# Side-chain requirements of a minibinder for an archaeal fumarate hydratase

The site on this archaeal fumarate hydratase posed a mixed chemical problem: a binder had to cover nonpolar side chains on strands and loops while accommodating the polar backbone and charged groups beside them. All structures and outcomes described here were computed, and none was measured.

Target sequence: MAVRLRTPLGEEDILTLRAGDVVHLSGTVYTARDSAHRKILELAGKGELPLDLEGAVIYHCGPVVRKGCGGYEVVSAGPTTSARMNRYLEGILPLGVRGIIGKGGMNPAPFKGRAVYFAFTGGAGSLAAKSIKKVREVLWLDELGTPEAVWVLEVEDFPLLVAIDANGSSLYGR

Starting binder, 73 residues: DDDDDDDDDEGDDDYDDLMAEIMKFIRELVKSGNKKEARIVIEMMLDIFEMSPNPESLRRAKEELEELLEELN

Predicted starting complex, target first:
């Protein structure tokens, strides 16, 4: 059954989602790969993080972006493999992050009672670029480069599958 | 066979139940005529199966999803 979700996600949102649920997500989404995660955790540890991540959804994605007259445009935004970011989960989720989008899954235990993992397809039929309506801003572009910067995106009706829920169920078999 | 009857693997039973519920949901989605949603869900599940460590246990489900996907075209 399709569920409509809007960021920031509340506690009730993640407690009602079950593995196998299809969602259509709208609102702000933050891209992050390895370097963005390290930067977020470094700054959070110093109390200097310029982001409010309460209820946030992080998208494991290094987007291809072009600069136009009116700002940035996302050309391609397929997910990257989430397993590489497992090491950051215990630091990231306590910052209030309630959703993670990626492919390939993650360790389900850190999600229990805290967050949901959304799978998205990286293959042909991907609708990511069509769901991204606006680039609101970008953080650390000069320092981290385009694929590693945090891109702050507005999405509308972004189709996702709950693959790991806050009860510990996982579609990846673990 | 007698050896497999000693103890049930509780982790595998829970996963099998979850898969059965998801396959039922997908069949209902196809039956209801919600073709775009069904296609998206099927493609996501096929990607998940591609990343699974035990692809042989998912072979039947994968084949059914591929058949359902062809029906939507």
């Amino acid at each position: 059954m399709a569920v409509r979700l809007r960021t920031p996600l509340g506690e009730e949102d993640i407690l009602t989602l079950r593995a196998g649920d299809v969602v259509h997500l709208s609102g702000t989404v933050y891209t992050a790969r390895d370097s963005a995660h390290r930067k977020i955790l470094e700054l959070a540890g110093k109390g200097e993080l310029p982001l409010d991540l309460e209820g946030a959804v992080i998208y494991h994605c290094g987007p291809v972006v072009r600069k136009g007259c009116g700002g940035y445009e996302v050309v391609s935004a397929g997910p990257t493999t989430s397993a590489r970011m497992n090491r950051y989960l215990e630091g990231i989720l306590p910052l209030g992050v309630r959703g993670i989008i990626g492919k390939g899954g993650m360790n389900p235990a850190p999600f229990k009672g805290r967050a949901v993992y959304f799978a998205f397809t990286g293959g042909a039929g991907s609708l990511a670029a069509k769901s991204i309506k606006k680039v609101r801003e970008v953080l650390w572009l000069d320092e981290l480069g385009t694929p590693e910067a945090v891109w702050v995106l507005e999405v509308e009706d972004f189709p996702l599958l709950v693959a790991i829920d806050a009860n510990g169920s996982s579609l990846y078999g673990r | 066979d007698d050896d497999d009857d000693d103890d049930d693997d509780e982790g595998d039973d829970d996963y099998d139940d979850l898969m059965a519920e998801i396959m039922k949901f997908i069949r209902e989605l196809v039956k209801s005529g919600n073709k775009k949603e069904a296609r998206i869900v099927i493609e996501m599940m096929l990607d998940i199966f591609e990343m699974s460590p035990n692809p042989e246990s998912l072979r039947r489900a994968k084949e059914e999803l591929e058949e359902l996907l062809e029906e939507l075209n």

Binder helix 1 lay across target Leu171, Gly20 and Val22, while helix 2 covered target Phe120, Pro159 and Leu161 and formed hydrogen bonds at either end. Each step made replacements in the parent sequence, meaning the best design up to that point.

## The two contact helices

In the first step, L18Y+F25L was evaluated for its effect on binding, and the prediction was unfavorable. Binder Leu18 had rested on target Ala19 and Leu171, and binder Phe25 on target Met1 and Val22. The variant could not be placed reliably, so crowding by tyrosine and loss of the phenyl ring's coverage were only possible explanations. The parent sequence was retained.

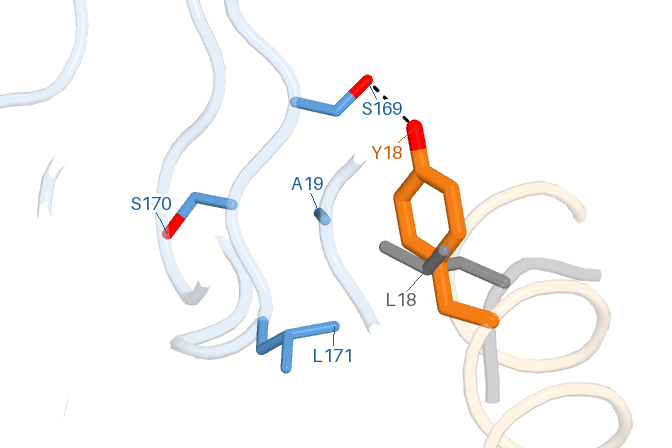
L18Y is shown near target Ala19, Ser169, Ser170 and Leu171, with the old side chain gray, the new one orange and target residues blue. Only one of the repeated predictions is pictured each time, with dashes for its possible hydrogen bonds; a bond that most other predictions lack is treated as absent in the text.

On a quick look, D14R+I22V+D47E seemed to help predicted binding. Binder position 14 made no lasting contact with either side chain, and the smaller binder Val22 only grazed target Gly20 and Leu171. Binder Glu47 kept the packing on target Thr121 and the hydrogen bond to the target Gly122 backbone, but here lacked aspartate's bond to that threonine. These contacts did not explain the gain. All three replacements were carried forward.

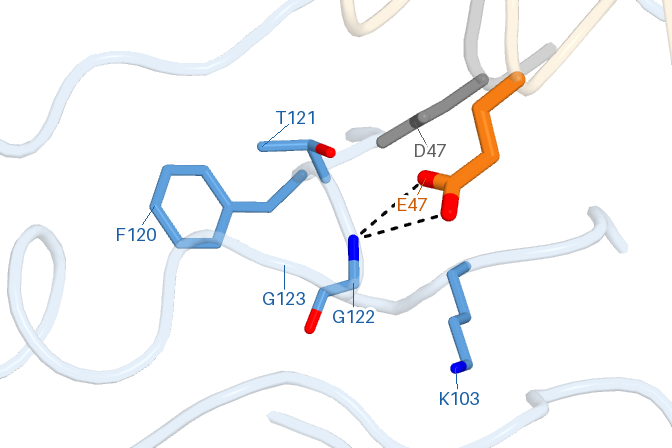
D47E is shown with target Lys103 and the loop from Phe120 to Gly123.

The modelled outcome of E37Y+S52W was strong destabilization of the complex. Binder Glu37 had hydrogen-bonded to target His24, and Ser52, in a binder loop, had lightly touched target Tyr172. No dependable bound arrangement emerged. Either aromatic group may have been too bulky for its surroundings, and both were discarded.

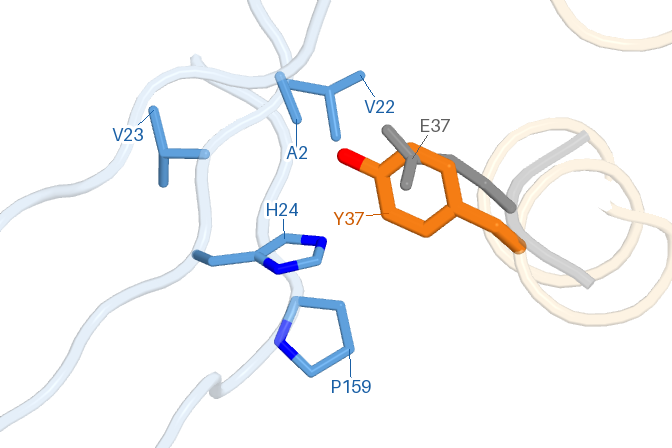
E37Y is shown near target Val22, His24 and Pro159.

Binding was next examined for the E21R variant, and the result was a predicted gain over the parent sequence. Binder Glu21, on helix 1, had made no persistent contact, whereas arginine hydrogen-bonded to the backbone of target Ala19. Its long side chain can donate a hydrogen bond to a carbonyl, which glutamate cannot, and this probably accounted for the gain. The replacement was kept.

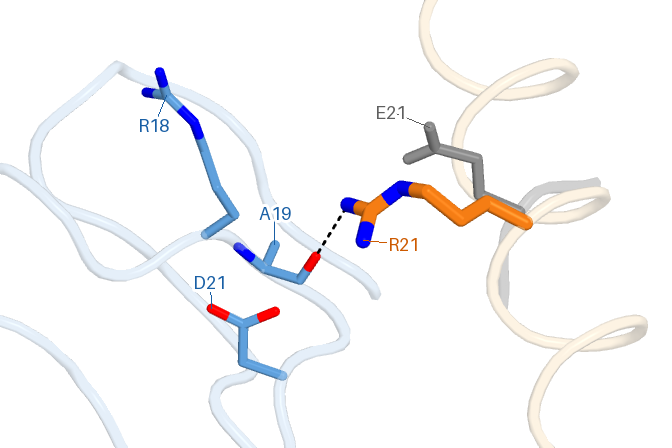
E21R is shown beside target Arg18, Ala19 and Asp21.

Y15H+M19T+F25Y had essentially no effect on predicted binding. Binder His15 preserved tyrosine's hydrogen bond to the target Leu171 backbone and its packing on that loop. Binder Thr19 remained marginal, and binder Tyr25 covered target Met1 and Val22 as phenylalanine had. The rings apparently filled the same roles, and despite added packing elsewhere, the parent sequence stood.

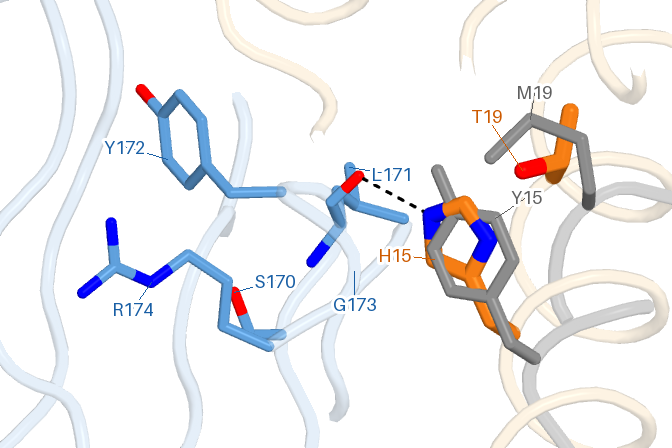
Y15H+M19T is shown along the target segment from Ser170 to Arg174.

## The nonpolar center and its borders

Variant D7E+M44I was predicted to be affinity-enhancing. Binder position 7, in a loop, stayed free of the target. On helix 2, binder Ile44 retained methionine's contacts with target Phe120, Thr121 and Leu161 and exchanged target Leu160 for Ala119. Binder Tyr15 also gained packing on target Arg174, and binder Ile40 on target Phe120. The stiffer, branched side chain may have fitted better, although its effect was not isolated. Both replacements were adopted.

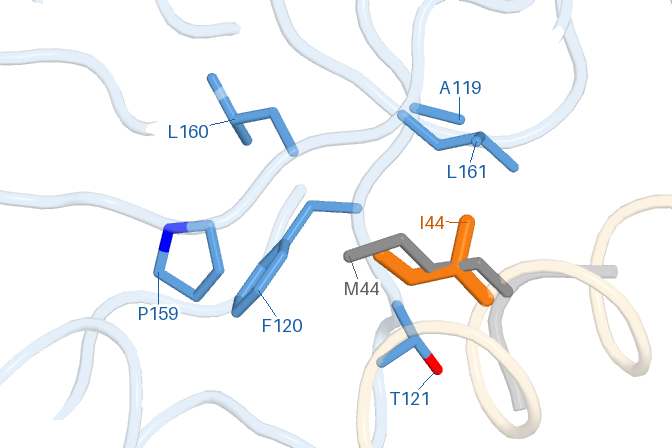
M44I is shown among target Ala119, Phe120, Thr121, Leu160 and Leu161.

When E37A+I40L was evaluated for binding, the computed call was strongly unfavorable. Binder Ala37 lost both the hydrogen bond and the packing with target His24, while binder Leu40 kept target Leu127 but traded target Phe120 for Pro159. Binder Asp12 lost its salt bridge to target Arg174, and binder Val41 its contact with target Val22. Uncovering the histidine plausibly loosened the wider interface. Neither replacement was kept.

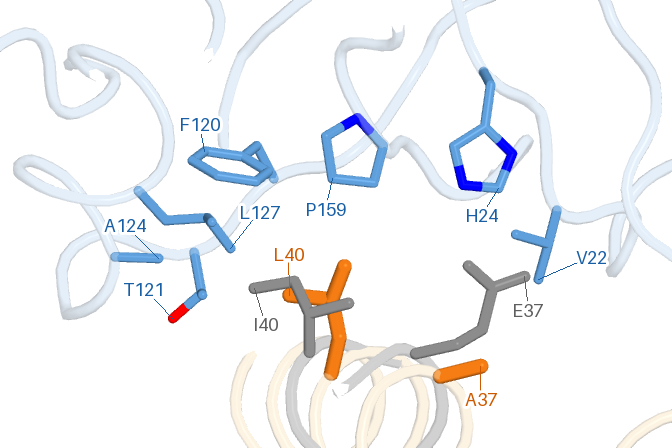
E37A+I40L is shown with target His24, Phe120, Leu127 and Pro159.

A brief assessment of L18A+F25N suggested that it helped modelled binding. Binder Ala18 still reached target Ala19 and Leu171. Binder Asn25 gave up target Met1, stayed against target Val22 and added a hydrogen bond to the target Gly20 backbone. Binder Arg21 and Val22 gained packing on that glycine, although binder Tyr15 lost its backbone hydrogen bond. Smaller side chains may have let helix 1 settle closer, and the pair entered the parent sequence.

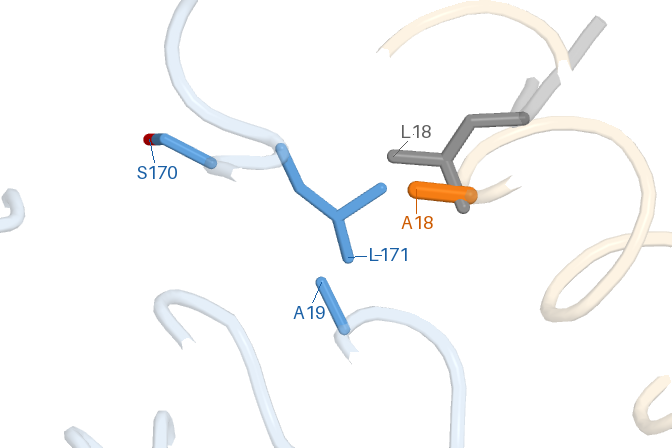
L18A is shown beside target Ala19, Ser170 and Leu171.

The predicted outcome of D12N+L29Y+E37M was a complex of about unchanged stability. Binder Asn12 lost the salt bridge to target Arg174, and binder position 29 shifted from target Met1 to Val22. Binder Met37 gave up the hydrogen bond but lay against target His24 and Pro159, suggesting that nonpolar contact could substitute for it. The replacements were not adopted.

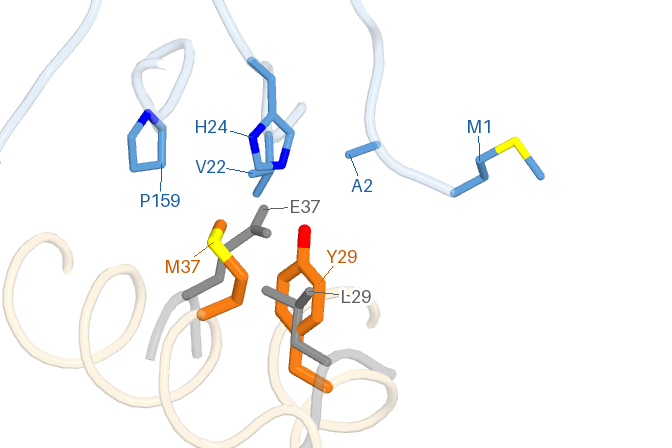
L29Y+E37M is shown with target Met1, Val22, His24 and Pro159.

For the A18M+I44V variant, computed binding showed a loss relative to the parent sequence, which was retained. Binder Met18 added contacts with target Ser169 and Ser170, and binder Tyr15 recovered its hydrogen bond, but binder Arg21 left target Gly20. Binder Val44 touched the same residues as isoleucine with one carbon fewer. Either displacement of helix 1 or thinner central packing could have been responsible.

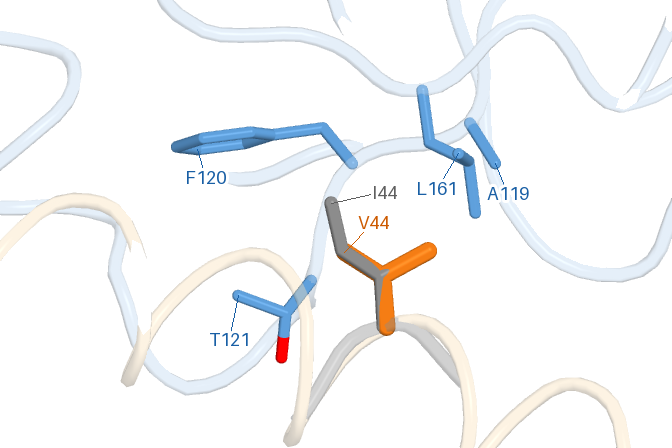
I44V is shown among target Ala119, Phe120, Thr121 and Leu161.

L29Y+M45Q had no appreciable effect on expected binding. Binder Tyr29 reached target Val22 as well as Met1, while binder Gln45 only brushed target Leu161, where methionine had packed. The ring's wider coverage may have offset a polar amide's poorer match to leucine. The parent sequence stayed in place.

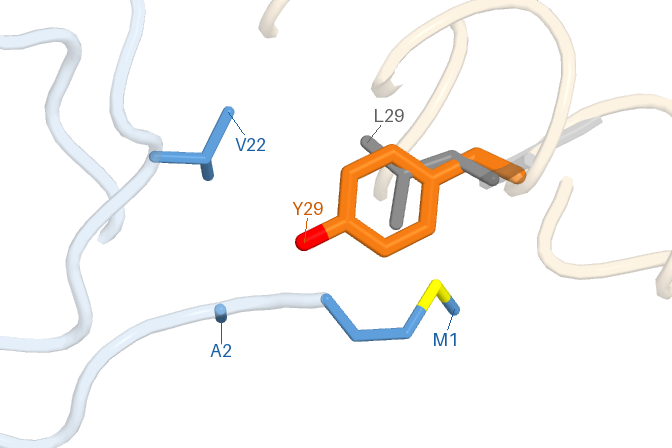
L29Y is shown near target Met1, Ala2 and Val22.

## The target loops and the interface rim

Variant E43Y+E47Y was classed as affinity-preserving in the prediction. Binder Tyr43 rested on target Thr121 as glutamate had. Binder Tyr47 lay against target Lys103 and gave up the hydrogen bonds that Glu47 by then made to target Thr121 and Gly122. Aromatic packing, or a new bond from binder Glu28 to the target Met1 backbone, may have compensated. The pair was not carried forward.

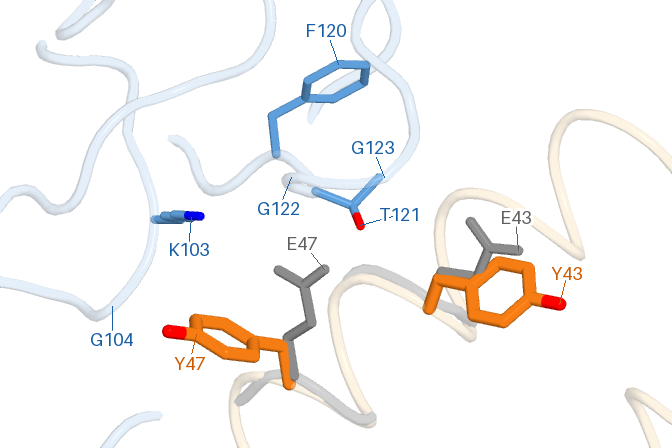
E43Y+E47Y is shown with target Lys103, Gly104, Thr121 and Gly122.

G11A+D12N was evaluated for its effect on binding, and the prediction was neutral. Binder position 11 had no lasting contact before or after, and binder Asn12 reduced the salt bridge with target Arg174 to a glancing touch. That charge pair therefore appeared to contribute little, as is common at exposed edges. The parent sequence was unchanged.

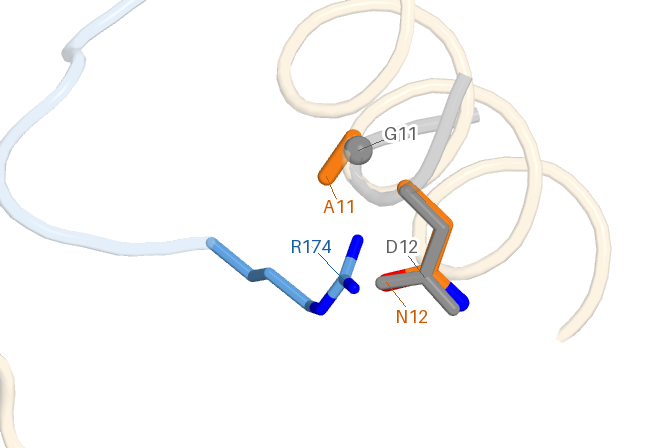
G11A+D12N is shown with target Arg174.

At a glance, M19I+E37M+I40L seemed neutral for predicted binding and was not adopted. Binder Ile19 touched target Leu171 less than methionine had. Binder Met37 exchanged the hydrogen bond for packing across target Val22, His24 and Pro159, and binder Leu40 added that proline to isoleucine's contacts. Tolerance of leucine here pointed to E37A as the likelier cause of the large loss with E37A+I40L, although the backgrounds differed.

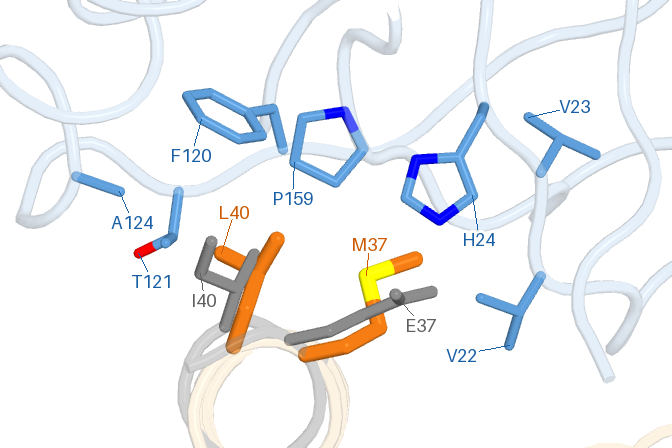
E37M+I40L is shown near target Val22, His24, Phe120 and Pro159.

The computed outcome of D9T+G11A left the complex essentially unchanged. Both positions lay at the start of binder helix 1, and neither engaged the target with its old or new residue, consistent with the lack of effect. The parent sequence was kept.

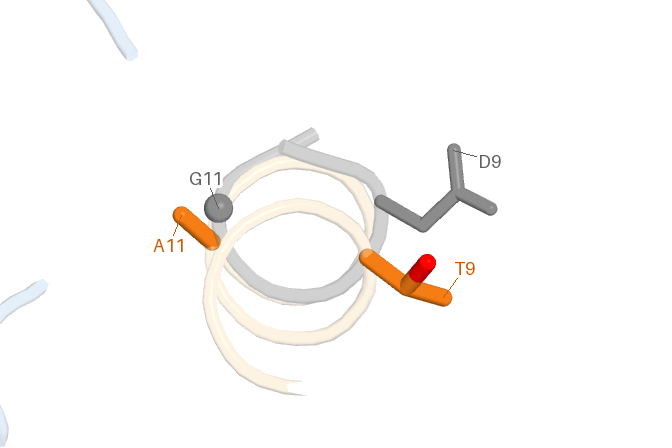
D9T+G11A is shown with no target residue close enough to be drawn.

## The assembled interface

The best design arose at the L18A+F25N step and carried D7E+D14R+L18A+E21R+I22V+F25N+M44I+D47E. It was predicted to bind far better than the starting design, with a confidently modelled interface.

Final binder: DDDDDDEDDEGDDRYDDAMARVMKNIRELVKSGNKKEARIVIEIMLEIFEMSPNPESLRRAKEELEELLEELN

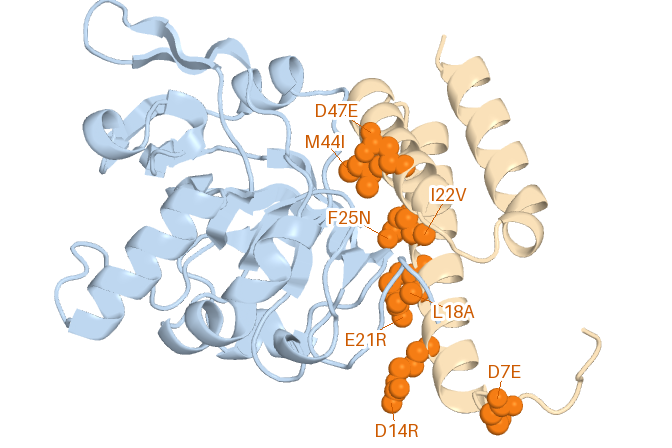
The final complex is shown with the target pale blue, the binder pale orange and side chains that differ from the start as orange spheres.

On helix 2, the predictions favored a nonpolar center, with binder Ile44 against target Ala119, Phe120, Thr121 and Leu161, flanked by binder Ile40, Val41, Met45 and Ile48. Binder position 37 appeared to need a flexible side chain long enough to reach target His24: glutamate and methionine served, whereas alanine and tyrosine accompanied the largest losses. Binder position 47 accommodated either a hydrogen-bonding glutamate or a tyrosine packed on target Lys103.

On helix 1, the predictions favored binder Tyr15 and a small Ala18 against target Leu171, with hydrogen-bond donors, binder Arg21 and Asn25, facing the backbone of target Ala19 and Gly20. Only the arginine's benefit was isolated by a single replacement. Changes at binder positions 9, 11 and 12 mattered little, even when a salt bridge was lost. Although the evidence came from paired replacements, the predictions argued against bulk at binder positions 18 and 52, a shorter side chain at 44, and a very small or aromatic one at 37.